The target is 2-hydroxy-3-oxopropionate reductase from Pseudomonadota.

Target sequence: MKPVLDEQGENVFHLGALGSGHVTKLVNNFMGMTTVATMSQAFAVAKLAGVDGQQLFDIMSAGPSNSPFMQFCKFYAVDGEEKLGFSIANANKDLGYFLEMVSDLGTESLIAEGTSRSLQAAVDAGLASNDVPVIFDYFTQLKKDA

Starting binder sequence: MRELTKEEIDRMKRLAEQDADMQAFVEFYLDNAKDITLEDLDNGEPEVDEEALEVFFEVADNYLQ

Backbone model:
Amino acid sequence: MKPVLDEQGENVFHLGALGSGHVTKLVNNFMGMTTVATMSQAFAVAKLAGVDGQQLFDIMSAGPSNSPFMQFCKFYAVDGEEKLGFSIANANKDLGYFLEMVSDLGTESLIAEGTSRSLQAAVDAGLASNDVPVIFDYFTQLKKDA
Amino acid sequence: MRELTKEEIDRMKRLAEQDADMQAFVEFYLDNAKDITLEDLDNGEPEVDEEALEVFFEVADNYLQ
């Protein structure tokens, strides 16, 4: 396995066992963040359309969208529970690391870019320190003539 | 912040074995709570935020019922 690159431990782009663990971590984070943003926006759009959030959750959780991520998003979007665990600001920072890895691999992710823009907009709206599912609030207030 | 108990670690490992979605959620929580993995739970008792941990277990339990 290749060792540390240049600044002796500052850059962590490694290959091999440690590197594959790092790649898996960034990929799982991207998947989790994008899932939470997607589900939060689904709840927000349904709310704007007049659909009861609990009813939406009951319908979606009875089908293939059921997952612990949906329950996590429902916990805020429907029940209004704010629990400090992982801030929108930190989520956006970590997604930035994923995007750097994607660029270093010579490719791109429009999906991660879209998620990052949504997280940054929520930060700009004052939600930086809130849990990621609180992005639901940003989505419920989002207007297309921005 | 407090250390995970051995019982909580065992419970997280059992949750990760339920299905692929639960495994992904466990790893998501651990990564975001303390920058750790499931394998790191074999090497010690990491510190976590107790309120976040309670939410994590509640979410997991609600999903499995």

Every structure and every shift in binding described here comes from computation, not from measurement.

Problem. The starting binder is the first template. Its D31, in helix 2, packs against the target's K25, forms a salt bridge with it and hydrogen-bonds to the target's N29. What does D31N do?

Solution. Predicted binding stays about the same. N31 rests against K25 and N29 without either polar link, while the binder gains contacts with the target's N28 and F86. The salt bridge seems dispensable, or its loss is offset. The template keeps D31.

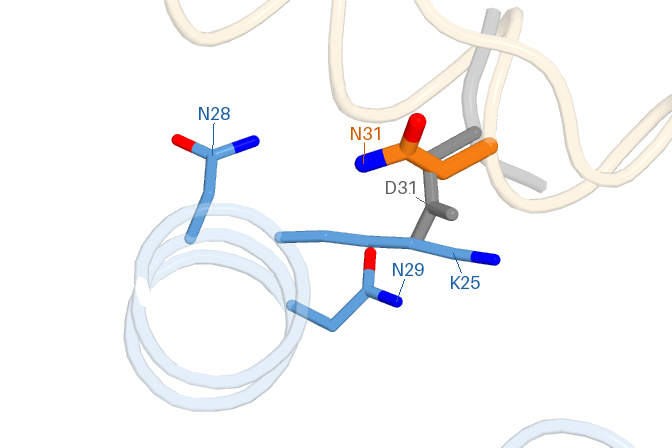
D31N beside the target's K25, N28 and N29, with the old side chain gray, the new one orange and target residues blue. Dashes in these pictures mark polar contacts in a single prediction; some don't hold up in repeat predictions, and the text doesn't count them.

Problem. The binder's A24, in helix 2, only grazes the target's N28 and F69. How does A24S fare?

Solution. The mutant is predicted to bind much like the template, so A24 stays. Serine hydrogen-bonds to N28, but such bonds may merely replace those made with water.

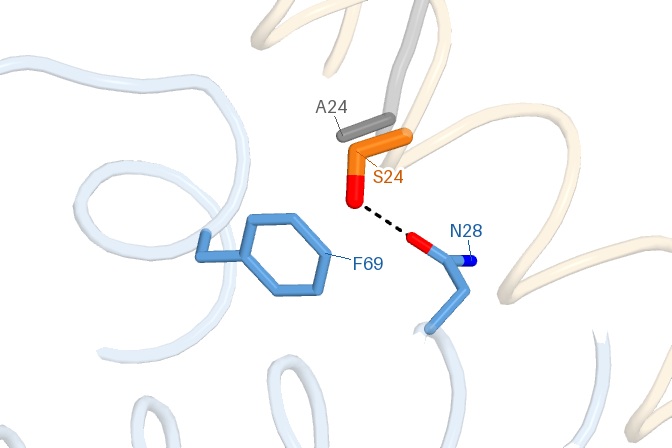
A24S with the target's N28 and F69.

Problem. L4 lies in a binder loop and has no lasting contact with the target. What follows from L4M?

Solution. Binding is predicted to hold steady. Methionine also stays clear of the target, which probably explains the result, although the binder's F28 picks up the target's F86. The change is not kept.

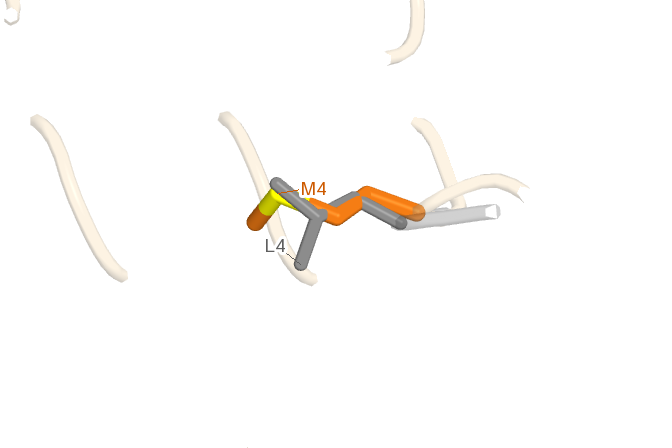
L4M, with no target residue near enough to be shown.

Problem. In binder helix 4, V55 rests on the target's F75 and K83. What happens with the smaller, polar side chain of V55S?

Solution. This change is predicted to boost binding, and the mutant becomes the template. S55 keeps K83 and gives up F75. Across the interface, the binder's F25 gains the target's L84 and its F28 gains F86, though its E58 nears the like-charged target E81. A smaller residue may let the binder settle more closely against these target loops.

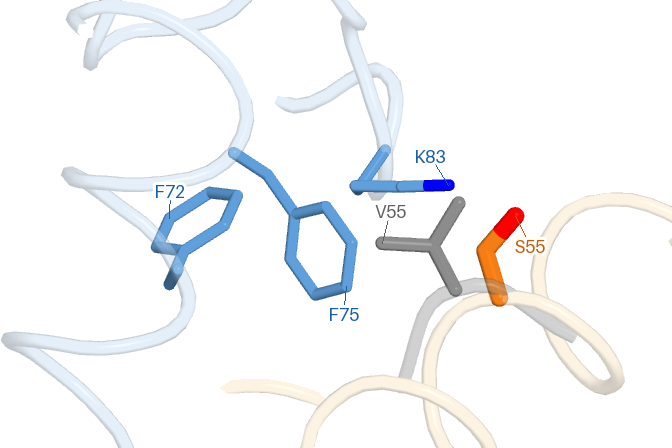
V55S with the target's F72, F75 and K83.

Problem. The binder's F25, in helix 2, lies against the target's P68, F69, F72 and L84. What does the added hydroxyl of F25Y do?

Solution. It is predicted to diminish binding, so F25 remains. Y25 loses L84, and the binder's V59 loses the target's K83. This nonpolar patch probably offers a hydroxyl neither room nor a partner.

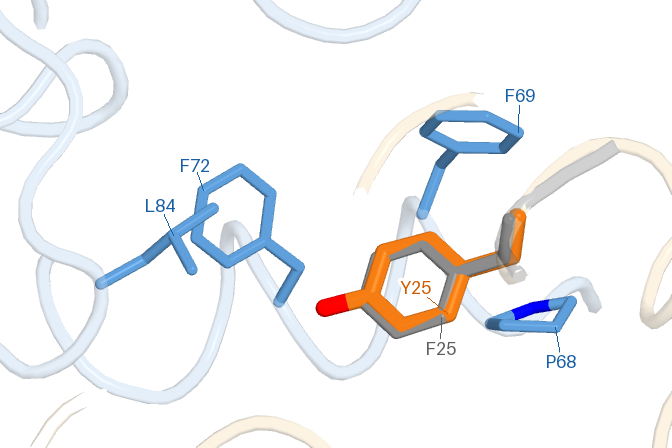
F25Y among the target's P68, F69, F72 and L84.

Problem. D35, in the binder loop after helix 2, forms a salt bridge with the target's K25. Does the extra length of D35E matter?

Solution. Hardly: predicted binding is essentially unchanged, and D35 stays. E35 only brushes K25, so a close ion pair appears unnecessary, at least while the negative charge remains nearby.

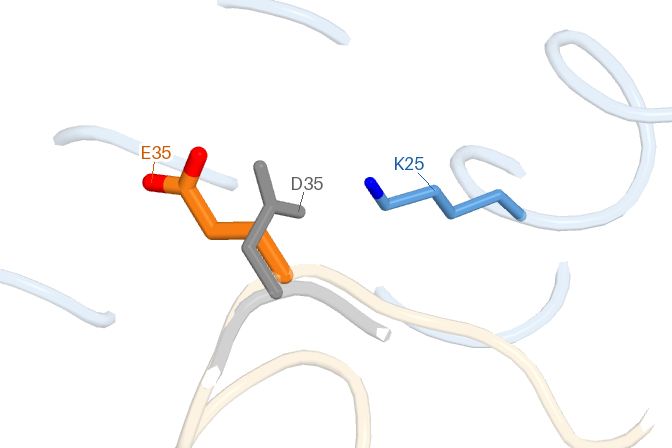
D35E with the target's K25.

Problem. The binder's E27, in helix 2, makes glancing contact with the target's N28. What comes of removing its charge with E27Q?

Solution. No real shift in binding is predicted. Q27 lies more fully against N28, but this peripheral contact seems to be worth little. The template keeps E27.

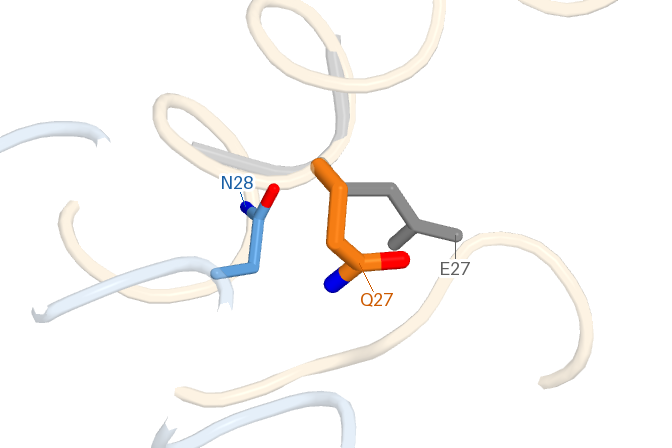
E27Q with the target's N28.

Problem. Y29, in binder helix 2, scarcely reaches the target's L84. How does Y29I compare?

Solution. The mutant is predicted to diminish binding sharply and is set aside. I29 does pack against L84, and the binder's V59 gains the target's P68, but F25 loses L84 and V59 loses K83. The tyrosine ring may support the arrangement of neighbouring binder side chains in a way isoleucine cannot.

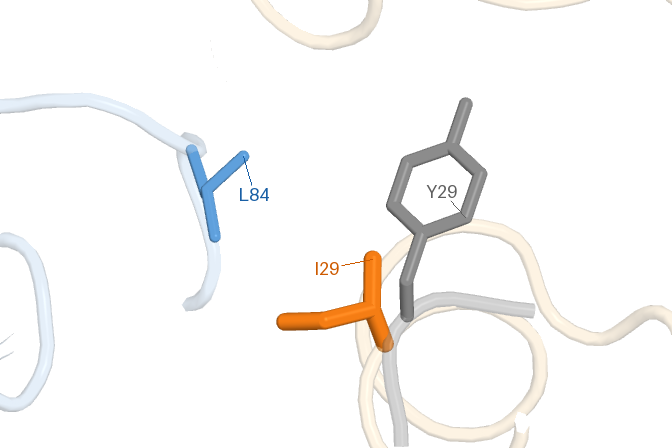
Y29I with the target's L84.

Problem. The binder's D21, early in helix 2, sits against the target's S67. What does proline do there, in D21P?

Solution. A boost in binding is predicted, and this mutant, which also carries V55S, becomes the template. P21 still touches S67, while the binder's Y29 and A33 now reach the target's F86. Proline is often well tolerated near the start of a helix, and its rigidity may set helix 2 in a more favorable position.

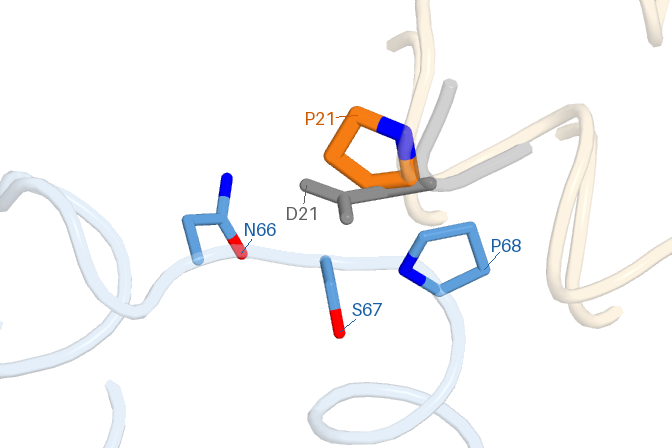
D21P with the target's N66, S67 and P68.

Problem. The binder's loop residue D35 now has a backbone hydrogen bond to the target's K25 as well as the salt bridge. What is the effect of D35Y?

Solution. Tyrosine is predicted to diminish binding, so D35 stays. The backbone bond survives and the salt bridge goes. Since D35E also lacks that bridge at no evident cost, the likelier cause is the missing negative charge or the bulk of the ring.

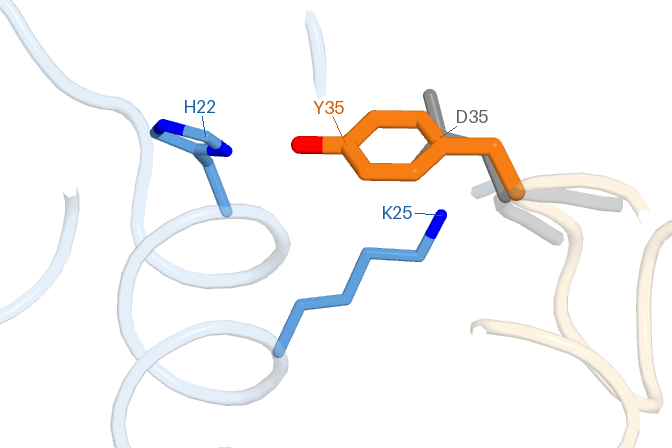
D35Y with the target's H22 and K25.

Problem. In helix 2, the binder's N32 hydrogen-bonds to the target's N29 and leans on its F86. How does N32F fare?

Solution. The prediction is that it diminishes binding, and N32 is retained. F32 spreads over the target's L84, G85 and F86 but lacks the hydrogen bond, and the binder's Y29 and A33 both lose F86. The larger side chain probably crowds out its neighbours.

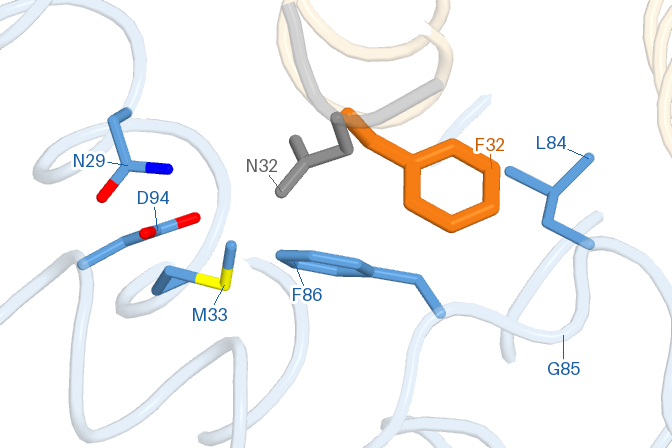
N32F with the target's N29, L84, G85 and F86.

Problem. The binder's F28, in helix 2, packs against the target's G32, M33, F69 and F86. What happens with F28Y?

Solution. This change is predicted to diminish binding greatly, and F28 stays. The mutant has no reliably modelled position on the target, so its contacts cannot be read. Plausibly, the ring occupies a snug nonpolar pocket with no space for a hydroxyl.

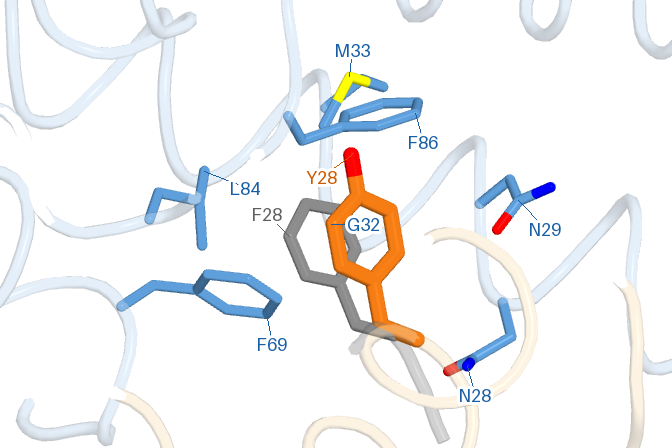
F28Y with the target's G32, M33, F69 and F86.

Problem. A33, in binder helix 2, touches the target's F86. What does the long, charged side chain of A33R bring?

Solution. Arginine is predicted to diminish binding steeply, so the template keeps alanine. R33 finds no stable contact, and the binder's Y29 loses F86 too. A small side chain seems to be what lets this part of the helix approach the target's ring.

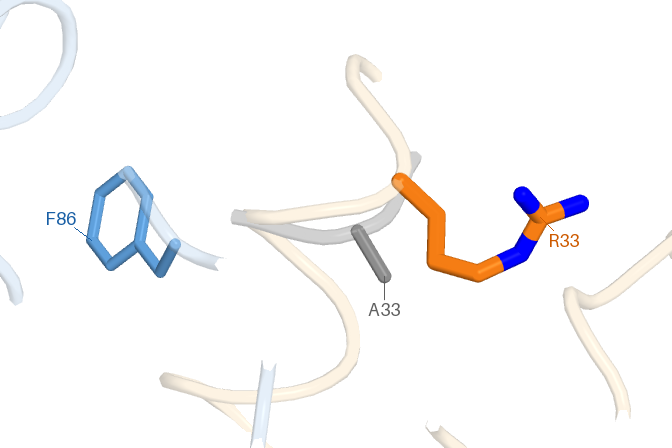
A33R with the target's F86.

Problem. Return to the binder's F28, set among the target's G32, M33, F69 and F86. How does the larger ring system of F28W do?

Solution. Predicted binding is severely diminished, and no trustworthy arrangement of the complex emerges. Tyrosine and tryptophan both add size and a polar group, which suggests a pocket closely matched to phenylalanine. F28 remains.

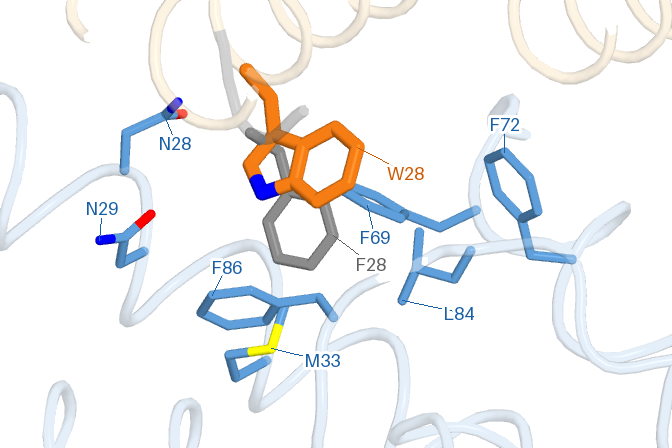
F28W with the target's M33, F69 and F86.

Problem. V59, in binder helix 4, contacts the target's Q71, F72, F75 and K83. What does trimming it with V59A do?

Solution. The mutant is predicted to diminish binding by a wide margin and is dropped. A59 keeps only Q71 and F72. The binder's P21 also loses the target's S67 and its F25 loses L84, while its E58 moves away from the target's E81. Valine probably fills a space that steadies both binding helices.

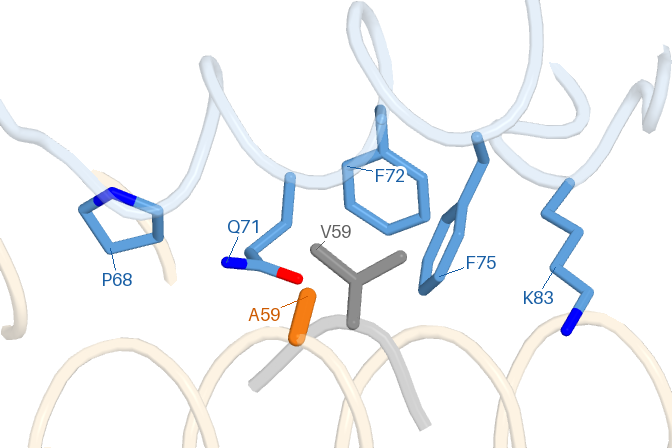
V59A with the target's Q71, F72, F75 and K83.

Problem. The binder's Y63, in helix 4, covers the target's N66, S67 and P68. What is the result of Y63Q?

Solution. Glutamine is predicted to diminish binding drastically, and Y63 stays. The binder can no longer be placed with confidence. Aromatic rings pack well against proline, and a flexible amide may be unable to replace that broad surface.

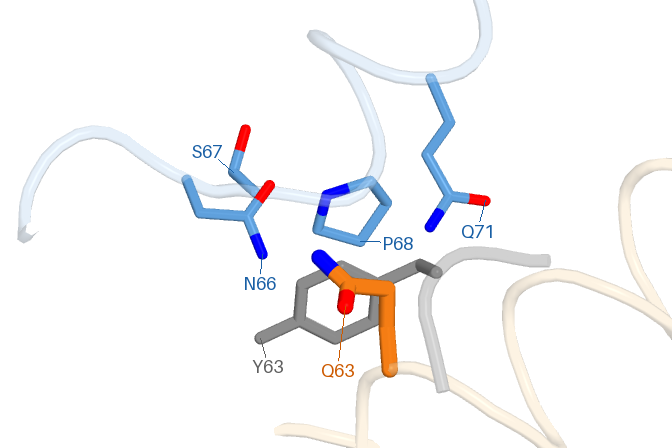
Y63Q with the target's N66, S67 and P68.

Problem. In the present template, the binder's Y29 in helix 2 rests on the target's F86. How does Y29R compare?

Solution. Binding is predicted to be much diminished, and the modelled placement is too uncertain to interpret. Together with Y29I, this suggests a need for the aromatic ring, perhaps as much within the binder as against the target. Y29 is kept.

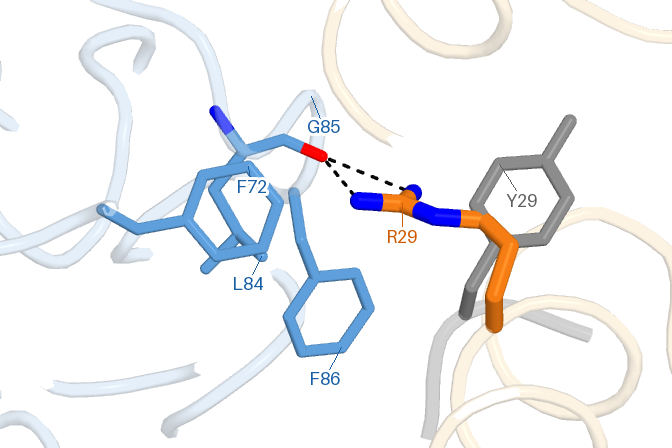
Y29R with the target's L84, G85 and F86.

Problem. Consider again the binder's N32, hydrogen-bonded to the target's N29 and touching its F86. What does N32R do?

Solution. It is predicted to diminish binding heavily, so N32 stays. Yet R32 keeps both contacts and adds a salt bridge to the target's D94, and the binder's V59 gains P68. Meanwhile the binder's A33 loses F86, its N62 loses F75 and its E58 leaves E81. The contacts do not fully explain so large a drop, but as with N32F, extra bulk may unseat the binder.

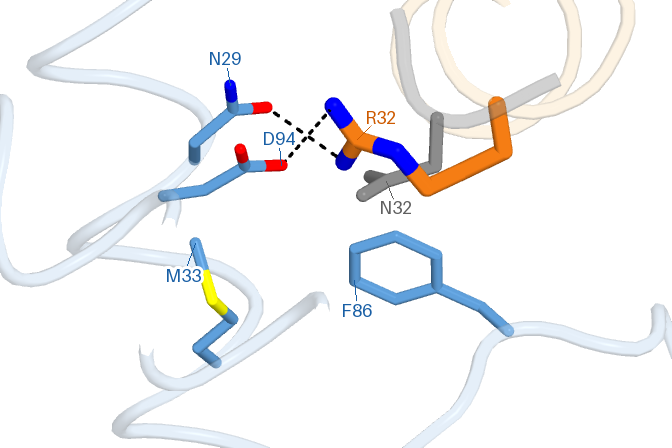
N32R with the target's N29, M33, F86 and D94.

The best design carries V55S and D21P, changes that together are predicted to boost binding greatly over the start. Its interface is confidently modelled, with S55 also hydrogen-bonding to the backbone of the target's K83.

Final binder sequence: MRELTKEEIDRMKRLAEQDAPMQAFVEFYLDNAKDITLEDLDNGEPEVDEEALESFFEVADNYLQ

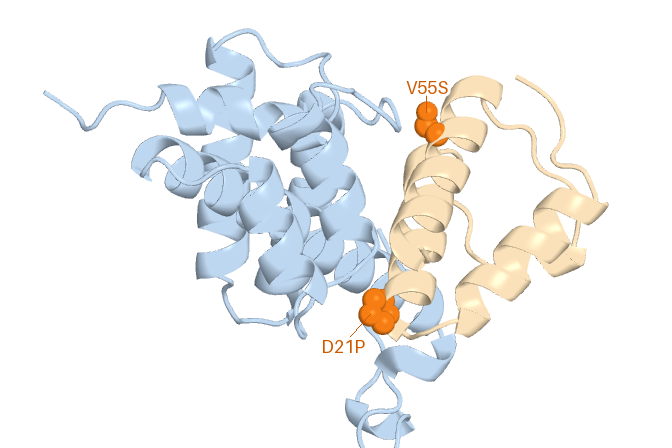
The whole final complex, with the target pale blue, the binder pale orange and the side chains that differ from the start as orange spheres.

For this target, the predictions favor closely fitted, largely nonpolar packing from binder helices 2 and 4. They call for phenylalanine at binder position 25, over the target's P68, F69, F72 and L84, and at position 28, against its G32, M33, F69 and F86. They also favor the binder's tyrosines at 29, by the target's F86, and at 63, over its N66 to P68, along with the valine at 59, against its F72 and F75.

Around that core, the predictions prefer compact binder residues: proline at 21, asparagine at 32, alanine at 33 and serine at 55. An acidic residue suits position 35, near the target's K25, while the modest changes at 4, 24, 27 and 31 make little predicted difference. They argue against enlarging the phenylalanines or giving them polar groups, replacing the tyrosine rings, shrinking V59, or putting bulky side chains at 32 and 33, even when a new salt bridge comes with the change.